# Mutating a minibinder against a cyanobacterial 2'-5' RNA ligase family protein

The target was a 2'-5' RNA ligase family protein from Cyanophyceae.

Target sequence: MSQSSAPLVLTLKLDGHSFDRFNSLRQQHFPPERNFLPAHITLFHALPSQHERSICHTLQEVCSQTSVLPLIFPTLRCLGNGVAIEVESSELLQIHQDLAYRWKNWLTPQDRQRYRSHITIQNKVSPEQARQLYDRLLPEWQLQQGQGEGLLLWYYKGGPWELVQEFGFSQTNNANK

Starting binder sequence: MMTKAEREMKEMNELREKLKPIFLKAVREILEEKGISGEELEKLVKDAEVEFERAWATIIGALFHDMEPLR

Co-folded model of the target and the binder:
């Protein structure tokens, strides 16, 4: 549809089971009065809207050549004022690196930082509350697995995000069919 | 029946809508004073609008931590 001046956010689409699990944790532990978003894995926080058509074209090209990604959720990280789930995937890291290189002149300082994929389940709480949640969840945390199914592009509108487009990954992996 | 955070977000969105045209008017006036006009002026003003929105998103991320950068 028509182009917006709103910055673009890019996230990874989680498989439904992983999304349900981690969104439930976010709903339980993120302060409800500040919880505008479901659980998510961000790749880029503020891509420039003037390049939306080019960004969409690149995403379609990359995603059409990308198989569903294996993900591991090995542990938690204490954020000081919250808790996040660590996400590990060499395939996701490679996609992020390729896109960051292609878009290098368009990245904000935040988006140029070393990429450490995660899912925030709590933020905007006291350090004591964050430590308490971390200490409670970590001993029971077992390595979990899931899949990334595509990329989601959003407009950042100052609150909840507005979906621009979903770009699905191929269900066929690179192994022999 | 708004929560405090919903009211704060609404106030920040209203501030953005108030400040953006003031900022862009100032940018346009400075560019015109430097002799820039026509299509070049409109492109530069549009670029400024895009950068204003990206900077604003960074501020909101920091205030609400929904998009917190890694440390």

All structures and binding outcomes here are computed predictions, with no measurements behind them.

## 1. E8->Y, N13->P and D66->I

Together, E8->Y, N13->P and D66->I were predicted to be unfavorable for binding. In the starting binder, E8 in helix 1 and D66 in the C-terminal loop formed salt bridges with target R34 and R26, respectively, while N13 grazed target K157 and G158. The variant could not be placed reliably. Losing both carboxylates or putting proline into a helix could each explain that. The starting design remained the current lead.

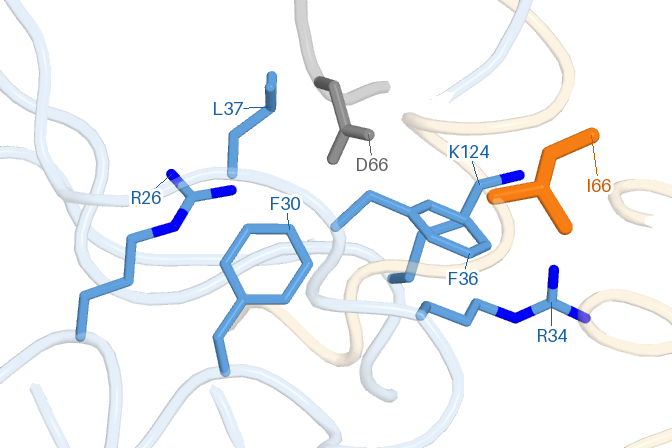
D66->I near target R26, F30 and R34, with the variant overlaid on the earlier pose (old side chain gray, new one orange, target residues blue). Only one of the repeated predictions is pictured each time, with dashes for its possible hydrogen bonds; the description keeps to bonds found in a majority of the models.

## 2. A62->K and L70->R

With A62->K and L70->R, the modelled grip on the target neither tightened nor loosened. In helix 2, position 62 went from brushing target K124 to hydrogen bonding with it through the binder's backbone, which needs no lysine side chain. Loop position 70 traded packing on target H118 for Q113, and binder E68 took over at H118. These shifts may have balanced out, and neither mutation was kept.

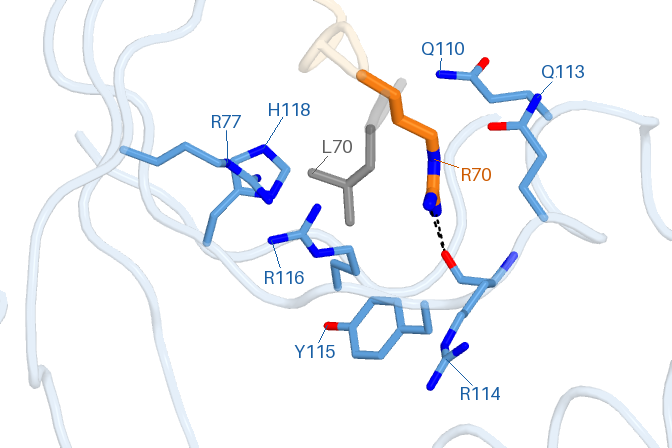
L70->R near target Q113, R116 and H118.

## 3. A62->G, M67->W and L70->V

The computed interface with A62->G, M67->W and L70->V was likely better than that of the current lead. In the binder's loop, W67 kept methionine's contacts with target H45, Q110, Y156 and W161 and also reached V9, suggesting that the larger ring filled this aromatic pocket more fully. V70 still lay against target H118 and added R77 and L79, while the backbone of G62 hydrogen bonded to target K124.

Elsewhere, binder E6, N13 and D66 gained contacts with target F36, G158 and N123, respectively. All three mutations were carried forward, their separate contributions unknown.

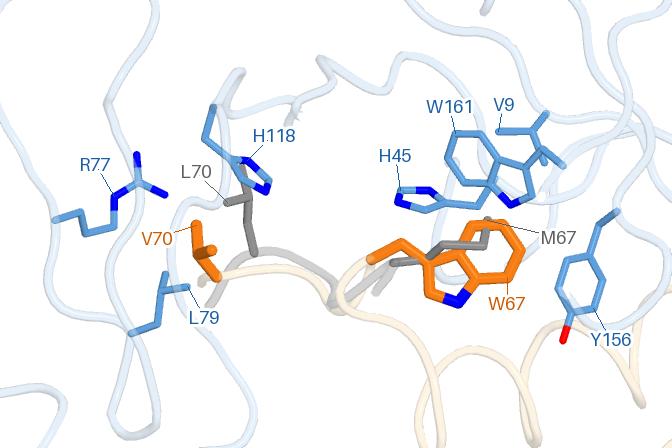
M67->W and L70->V with target V9, H45, R77, L79, H118, Y156 and W161.

## 4. E68->L and R71->P

The prediction marked E68->L with R71->P as affinity-enhancing. Both loop positions stayed at the fringe of the interface: L68 only skimmed target Q110, and P71 target R116, as their predecessors had. Binder E8 regained its salt bridge with target R34, but the local contacts did not explain the improvement. This variant became the current lead.

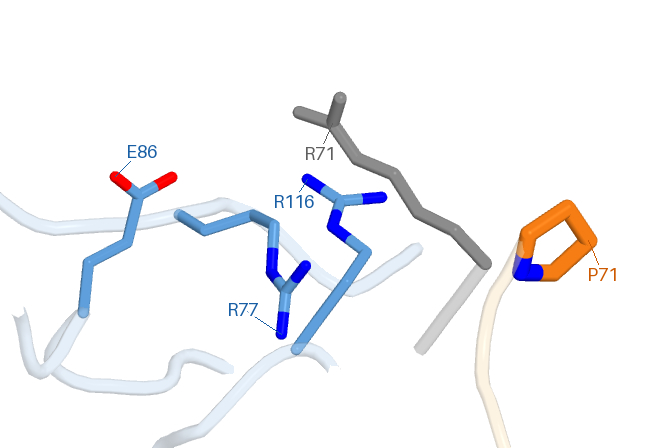
R71->P beside target R77, E86 and R116.

## 5. T58->Y and H65->L

Once T58->Y and H65->L were in the sequence, expected affinity was lower. In helix 2, Y58 rested against target Q110, which threonine had hardly reached. In the loop, L65 kept histidine's packing against target F36, L37 and Y156. However, binder D66 lost a hydrogen bond to target T120, and binder V70 left target L79, so the pair may have unsettled the loop. The variant was dropped.

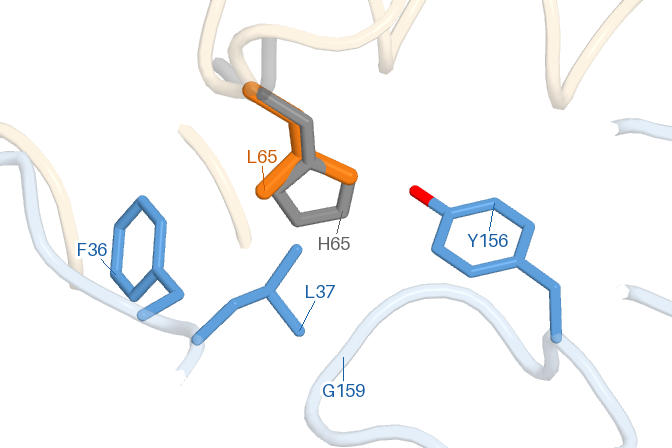
H65->L among target F36, L37 and Y156.

## 6. V50->H and R54->Q

With V50->H and R54->Q, the design was predicted to rank far below the current lead as a binder. In the lead's helix 2, V50 sat against target S5, P48 and Q50, and R54 hydrogen bonded to the backbone of target A46 and W106 while lying along P48. No dependable binding pose emerged for the variant. Glutamine, shorter and uncharged, probably could not bridge those backbone groups, though histidine may also have fitted poorly. Both mutations were discarded.

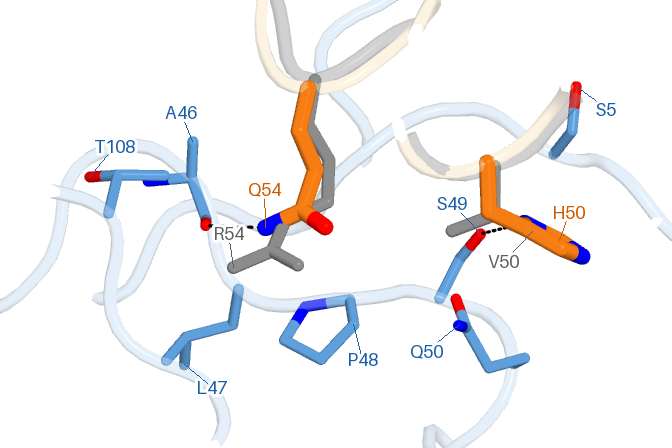
R54->Q and V50->H near target S5, A46, P48 and Q50.

## 7. K46->R and T58->Y

K46->R with T58->Y was computed to be favorable for binding. In helix 2, position 46 moved its hydrogen bond from the backbone of target Q3 to that of S4, where arginine's several donor groups may have offered better geometry. Y58 again leaned on target Q110.

The gain came although binder E8, F64 and D66 lost interactions with target R34, F36 and T120, respectively. T58->Y had also been in variant 5, so the accompanying mutation evidently mattered. Both mutations joined the current lead.

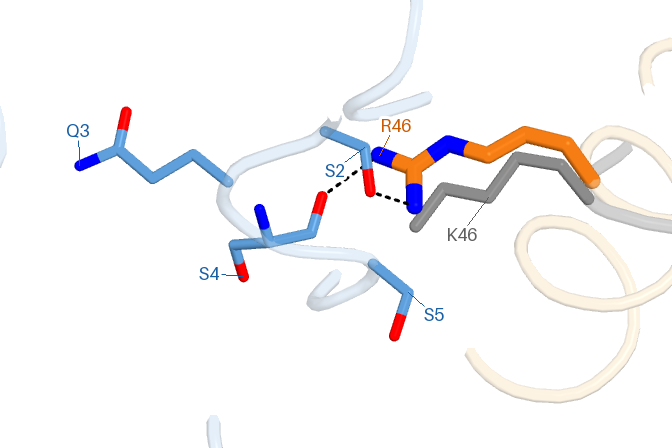
K46->R beside target Q3, S4 and S5.

## 8. D47->G and V50->I

The predicted grip of the variant carrying D47->G and V50->I loosened. Both sites lay in helix 2. Glycine gave up aspartate's hydrogen bond to target Q50, and isoleucine, though larger than valine, kept target Q50 but lost P48. Binder H65 also lost its hydrogen bond to target Y156. These losses, perhaps with glycine's tendency to weaken helices, could account for the result. Neither mutation was retained.

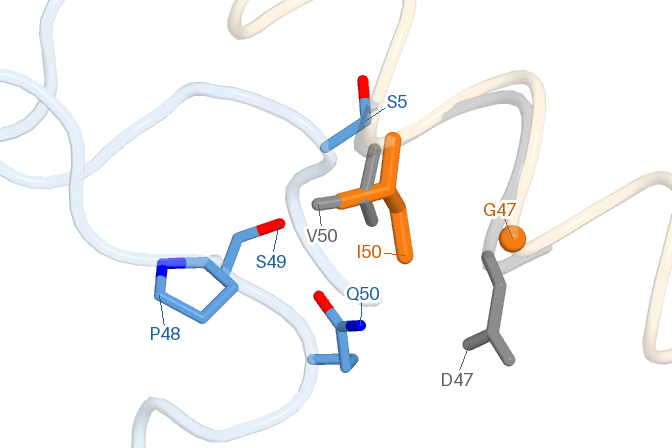
V50->I and D47->G facing target P48, S49 and Q50.

## 9. R46->K and I60->L

The modelled interface with R46->K and I60->L was likely worse than that of the current lead. Back at position 46, lysine lacked arginine's hydrogen bond to the backbone of target S4 and only brushed Q3 and S5. Further along helix 2, L60 kept the contact with target Y156 and added G158. The lost hydrogen bond seemed the likelier cause, consistent with variant 7, but it was not isolated. The current lead stood.

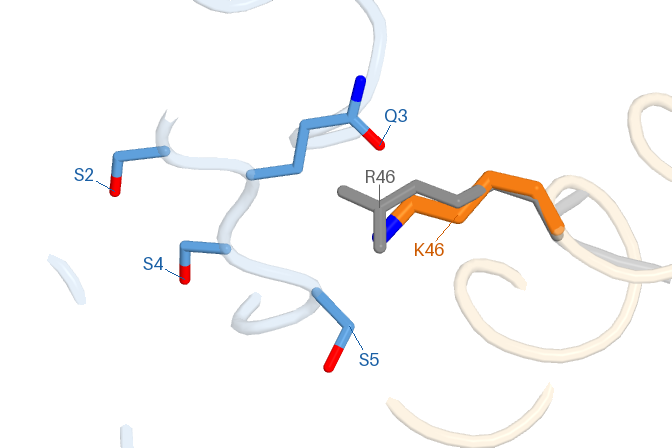
R46->K beside target Q3, S4 and S5.

## 10. R54->L, H65->V and P69->Y

R54->L, H65->V and P69->Y were together predicted to be strongly affinity-reducing. The variant had no trustworthy pose, so only the old contacts offered clues. Leucine could not reproduce R54's hydrogen bonds to the backbone of target A46 and W106, nor valine H65's side-chain bond to target Y156. P69 had rested on target Q110 and may have stiffened the loop. The replacement of R54, shared with variant 6, was a plausible cause. None of the three was kept.

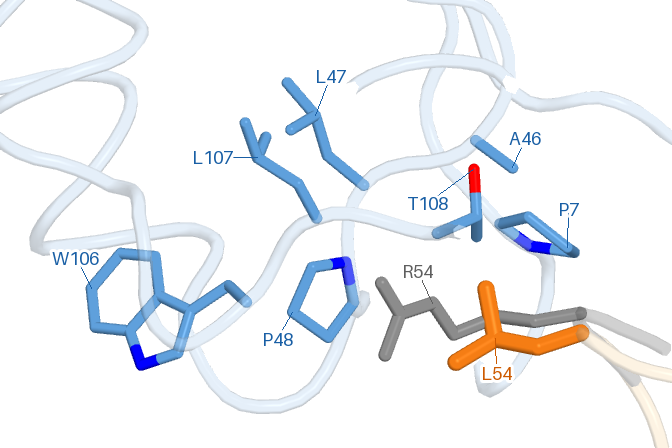
R54->L near target P7, A46, P48 and W106.

## 11. K18->R, I60->L and H65->L

With K18->R, I60->L and H65->L in place, computed affinity was higher. Position 18 in helix 1 made no lasting target contact before or after, and position 60 stayed on target Y156. L65 gave up histidine's hydrogen bond to target Y156 and its contact with F36, but kept its packing on L37 and Y156 and reached W161, a nonpolar setting suited to leucine.

Binder D66 recovered its hydrogen bond to target T120, amid other gains and losses. Both leucines had appeared in losing variants, so their value may have depended on the surrounding sequence. All three mutations were carried forward.

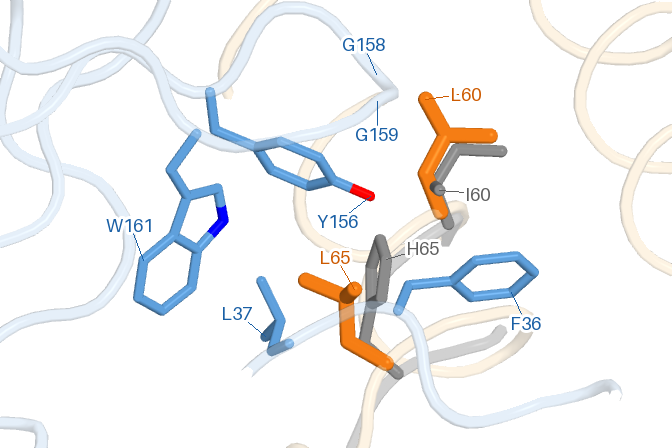
H65->L and I60->L with target F36, L37, Y156 and W161.

## 12. S37->K and L68->E

With S37->K and L68->E, the binder ranked far below the current lead in predicted binding. Loop position 37 had no stable target contact in either form, and position 68 still only grazed target Q110. Elsewhere, some contacts were gained, but binder A57, F64 and L65 lost their packing on target P7, F36 and L37, respectively. As in variant 4, the design with leucine at 68 beat the one with glutamate, although the contacts did not explain so large a drop. The variant was set aside.

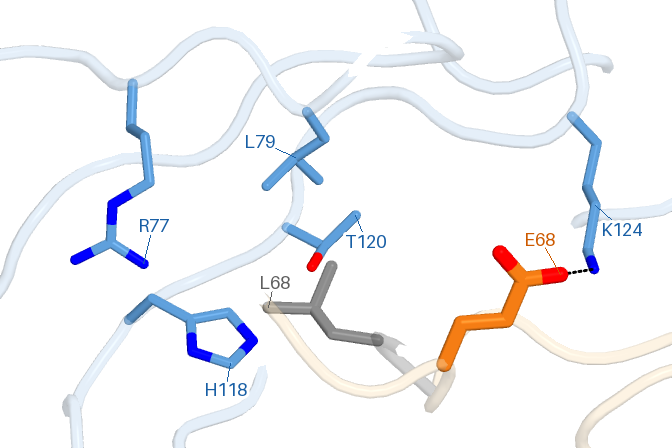
L68->E with target R77, L79, H118, T120 and K124.

## 13. E53->S, F64->N and V70->F

E53->S, F64->N and V70->F were predicted to be highly unfavorable for binding as a set. In helix 2, S53 hydrogen bonded to target S5, where glutamate had packed, while N64 lost phenylalanine's contact with target F36. In the loop, F70 reached target N81, whereas valine by then had no steady partner. Binder N13 and G62 lost hydrogen bonds to target G158 and K124, respectively. Removing one aromatic ring and adding another may have shifted how the binder sat. The current lead was unchanged.

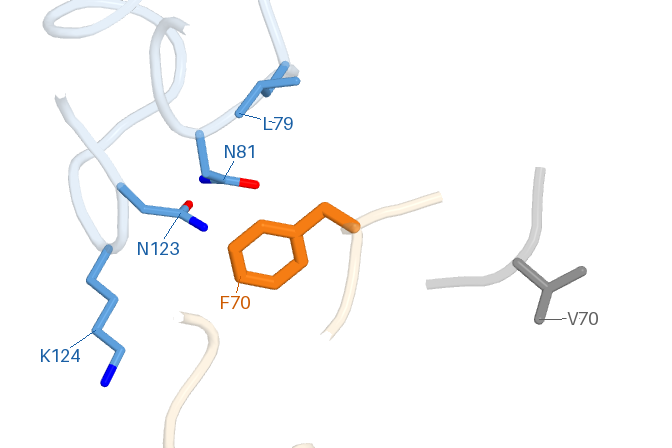
V70->F near target L79, N81 and N123, with the old binder overlaid on the new pose.

## 14. R54->K, L63->R and L68->G

The expected grip loosened sharply with R54->K, L63->R and L68->G, and the variant found no convincing placement. Lysine kept the charge at 54 but lacked the branched guanidinium group that had probably bridged the backbone of target A46 and W106. The other mutations may also have hurt: R63 put a positive charge where leucine had brushed target R34 and K124, and G68 could have made the loop floppier. All three were discarded.

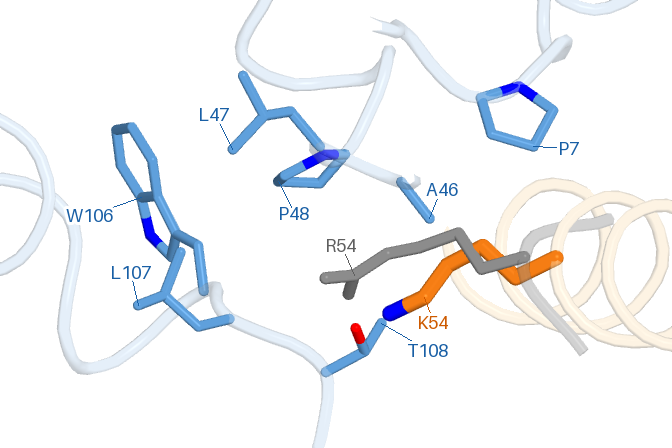
R54->K near target P7, A46, P48 and W106.

## 15. F52->Y and P71->R

The predicted interface with F52->Y and P71->R was likely better than that of the current lead. Position 52 in helix 2 had no consistent target contact either way, and the restored terminal arginine just reached target Q113. Binder K20 gained a hydrogen bond to target S5, and binder L68 and V70 engaged target Q110, while binder A5 and F64 left target F36. The benefit therefore appeared indirect. Both mutations were kept.

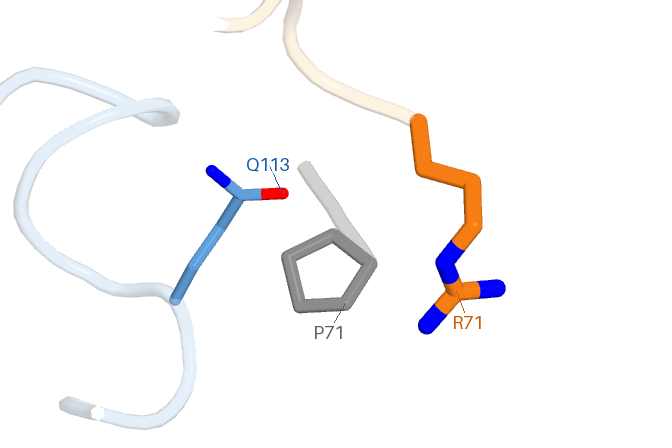
P71->R near target Q113, with the old binder overlaid on the new pose.

## What the predictions favor

Variant 15 was the best design overall, with predicted binding far better than that of the start.

Final binder sequence: MMTKAEREMKEMNELRERLKPIFLKAVREILEEKGISGEELEKLVRDAEVEYERAWAYILGGLFLDWLPVR

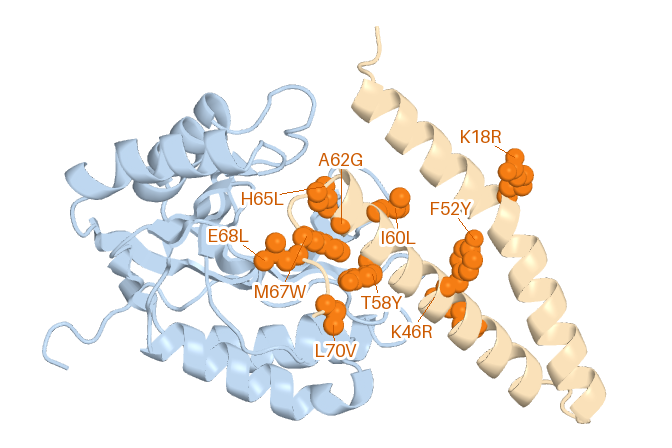
The final complex, with the target pale blue, the binder pale orange and side chains that differ from the start as orange spheres.

Helix 2 and the following loop carried most of the modelled interface. Since mutations always came in groups, the preferences at single positions are inferences. In the helix, the predictions favored arginines at 46 and 54 to hydrogen bond with the target's backbone, aspartate at 47 for target Q50, and a compact valine at 50 against target P48. In the loop, they favored tryptophan at 67 among target V9, H45, Y156 and W161, aspartate at 66 for target R26 and T120, and leucine at 68. Leucines at 60 and 65 and tyrosine at 58 belonged to the best design but also appeared in losing combinations.

The predictions argued most consistently against replacing binder R54, as every variant that did so fared far worse, even with lysine. They also disfavored combinations that put proline at 13, glycine at 47, a small polar residue at 64, a nonpolar one at 66, or glutamate or glycine at 68.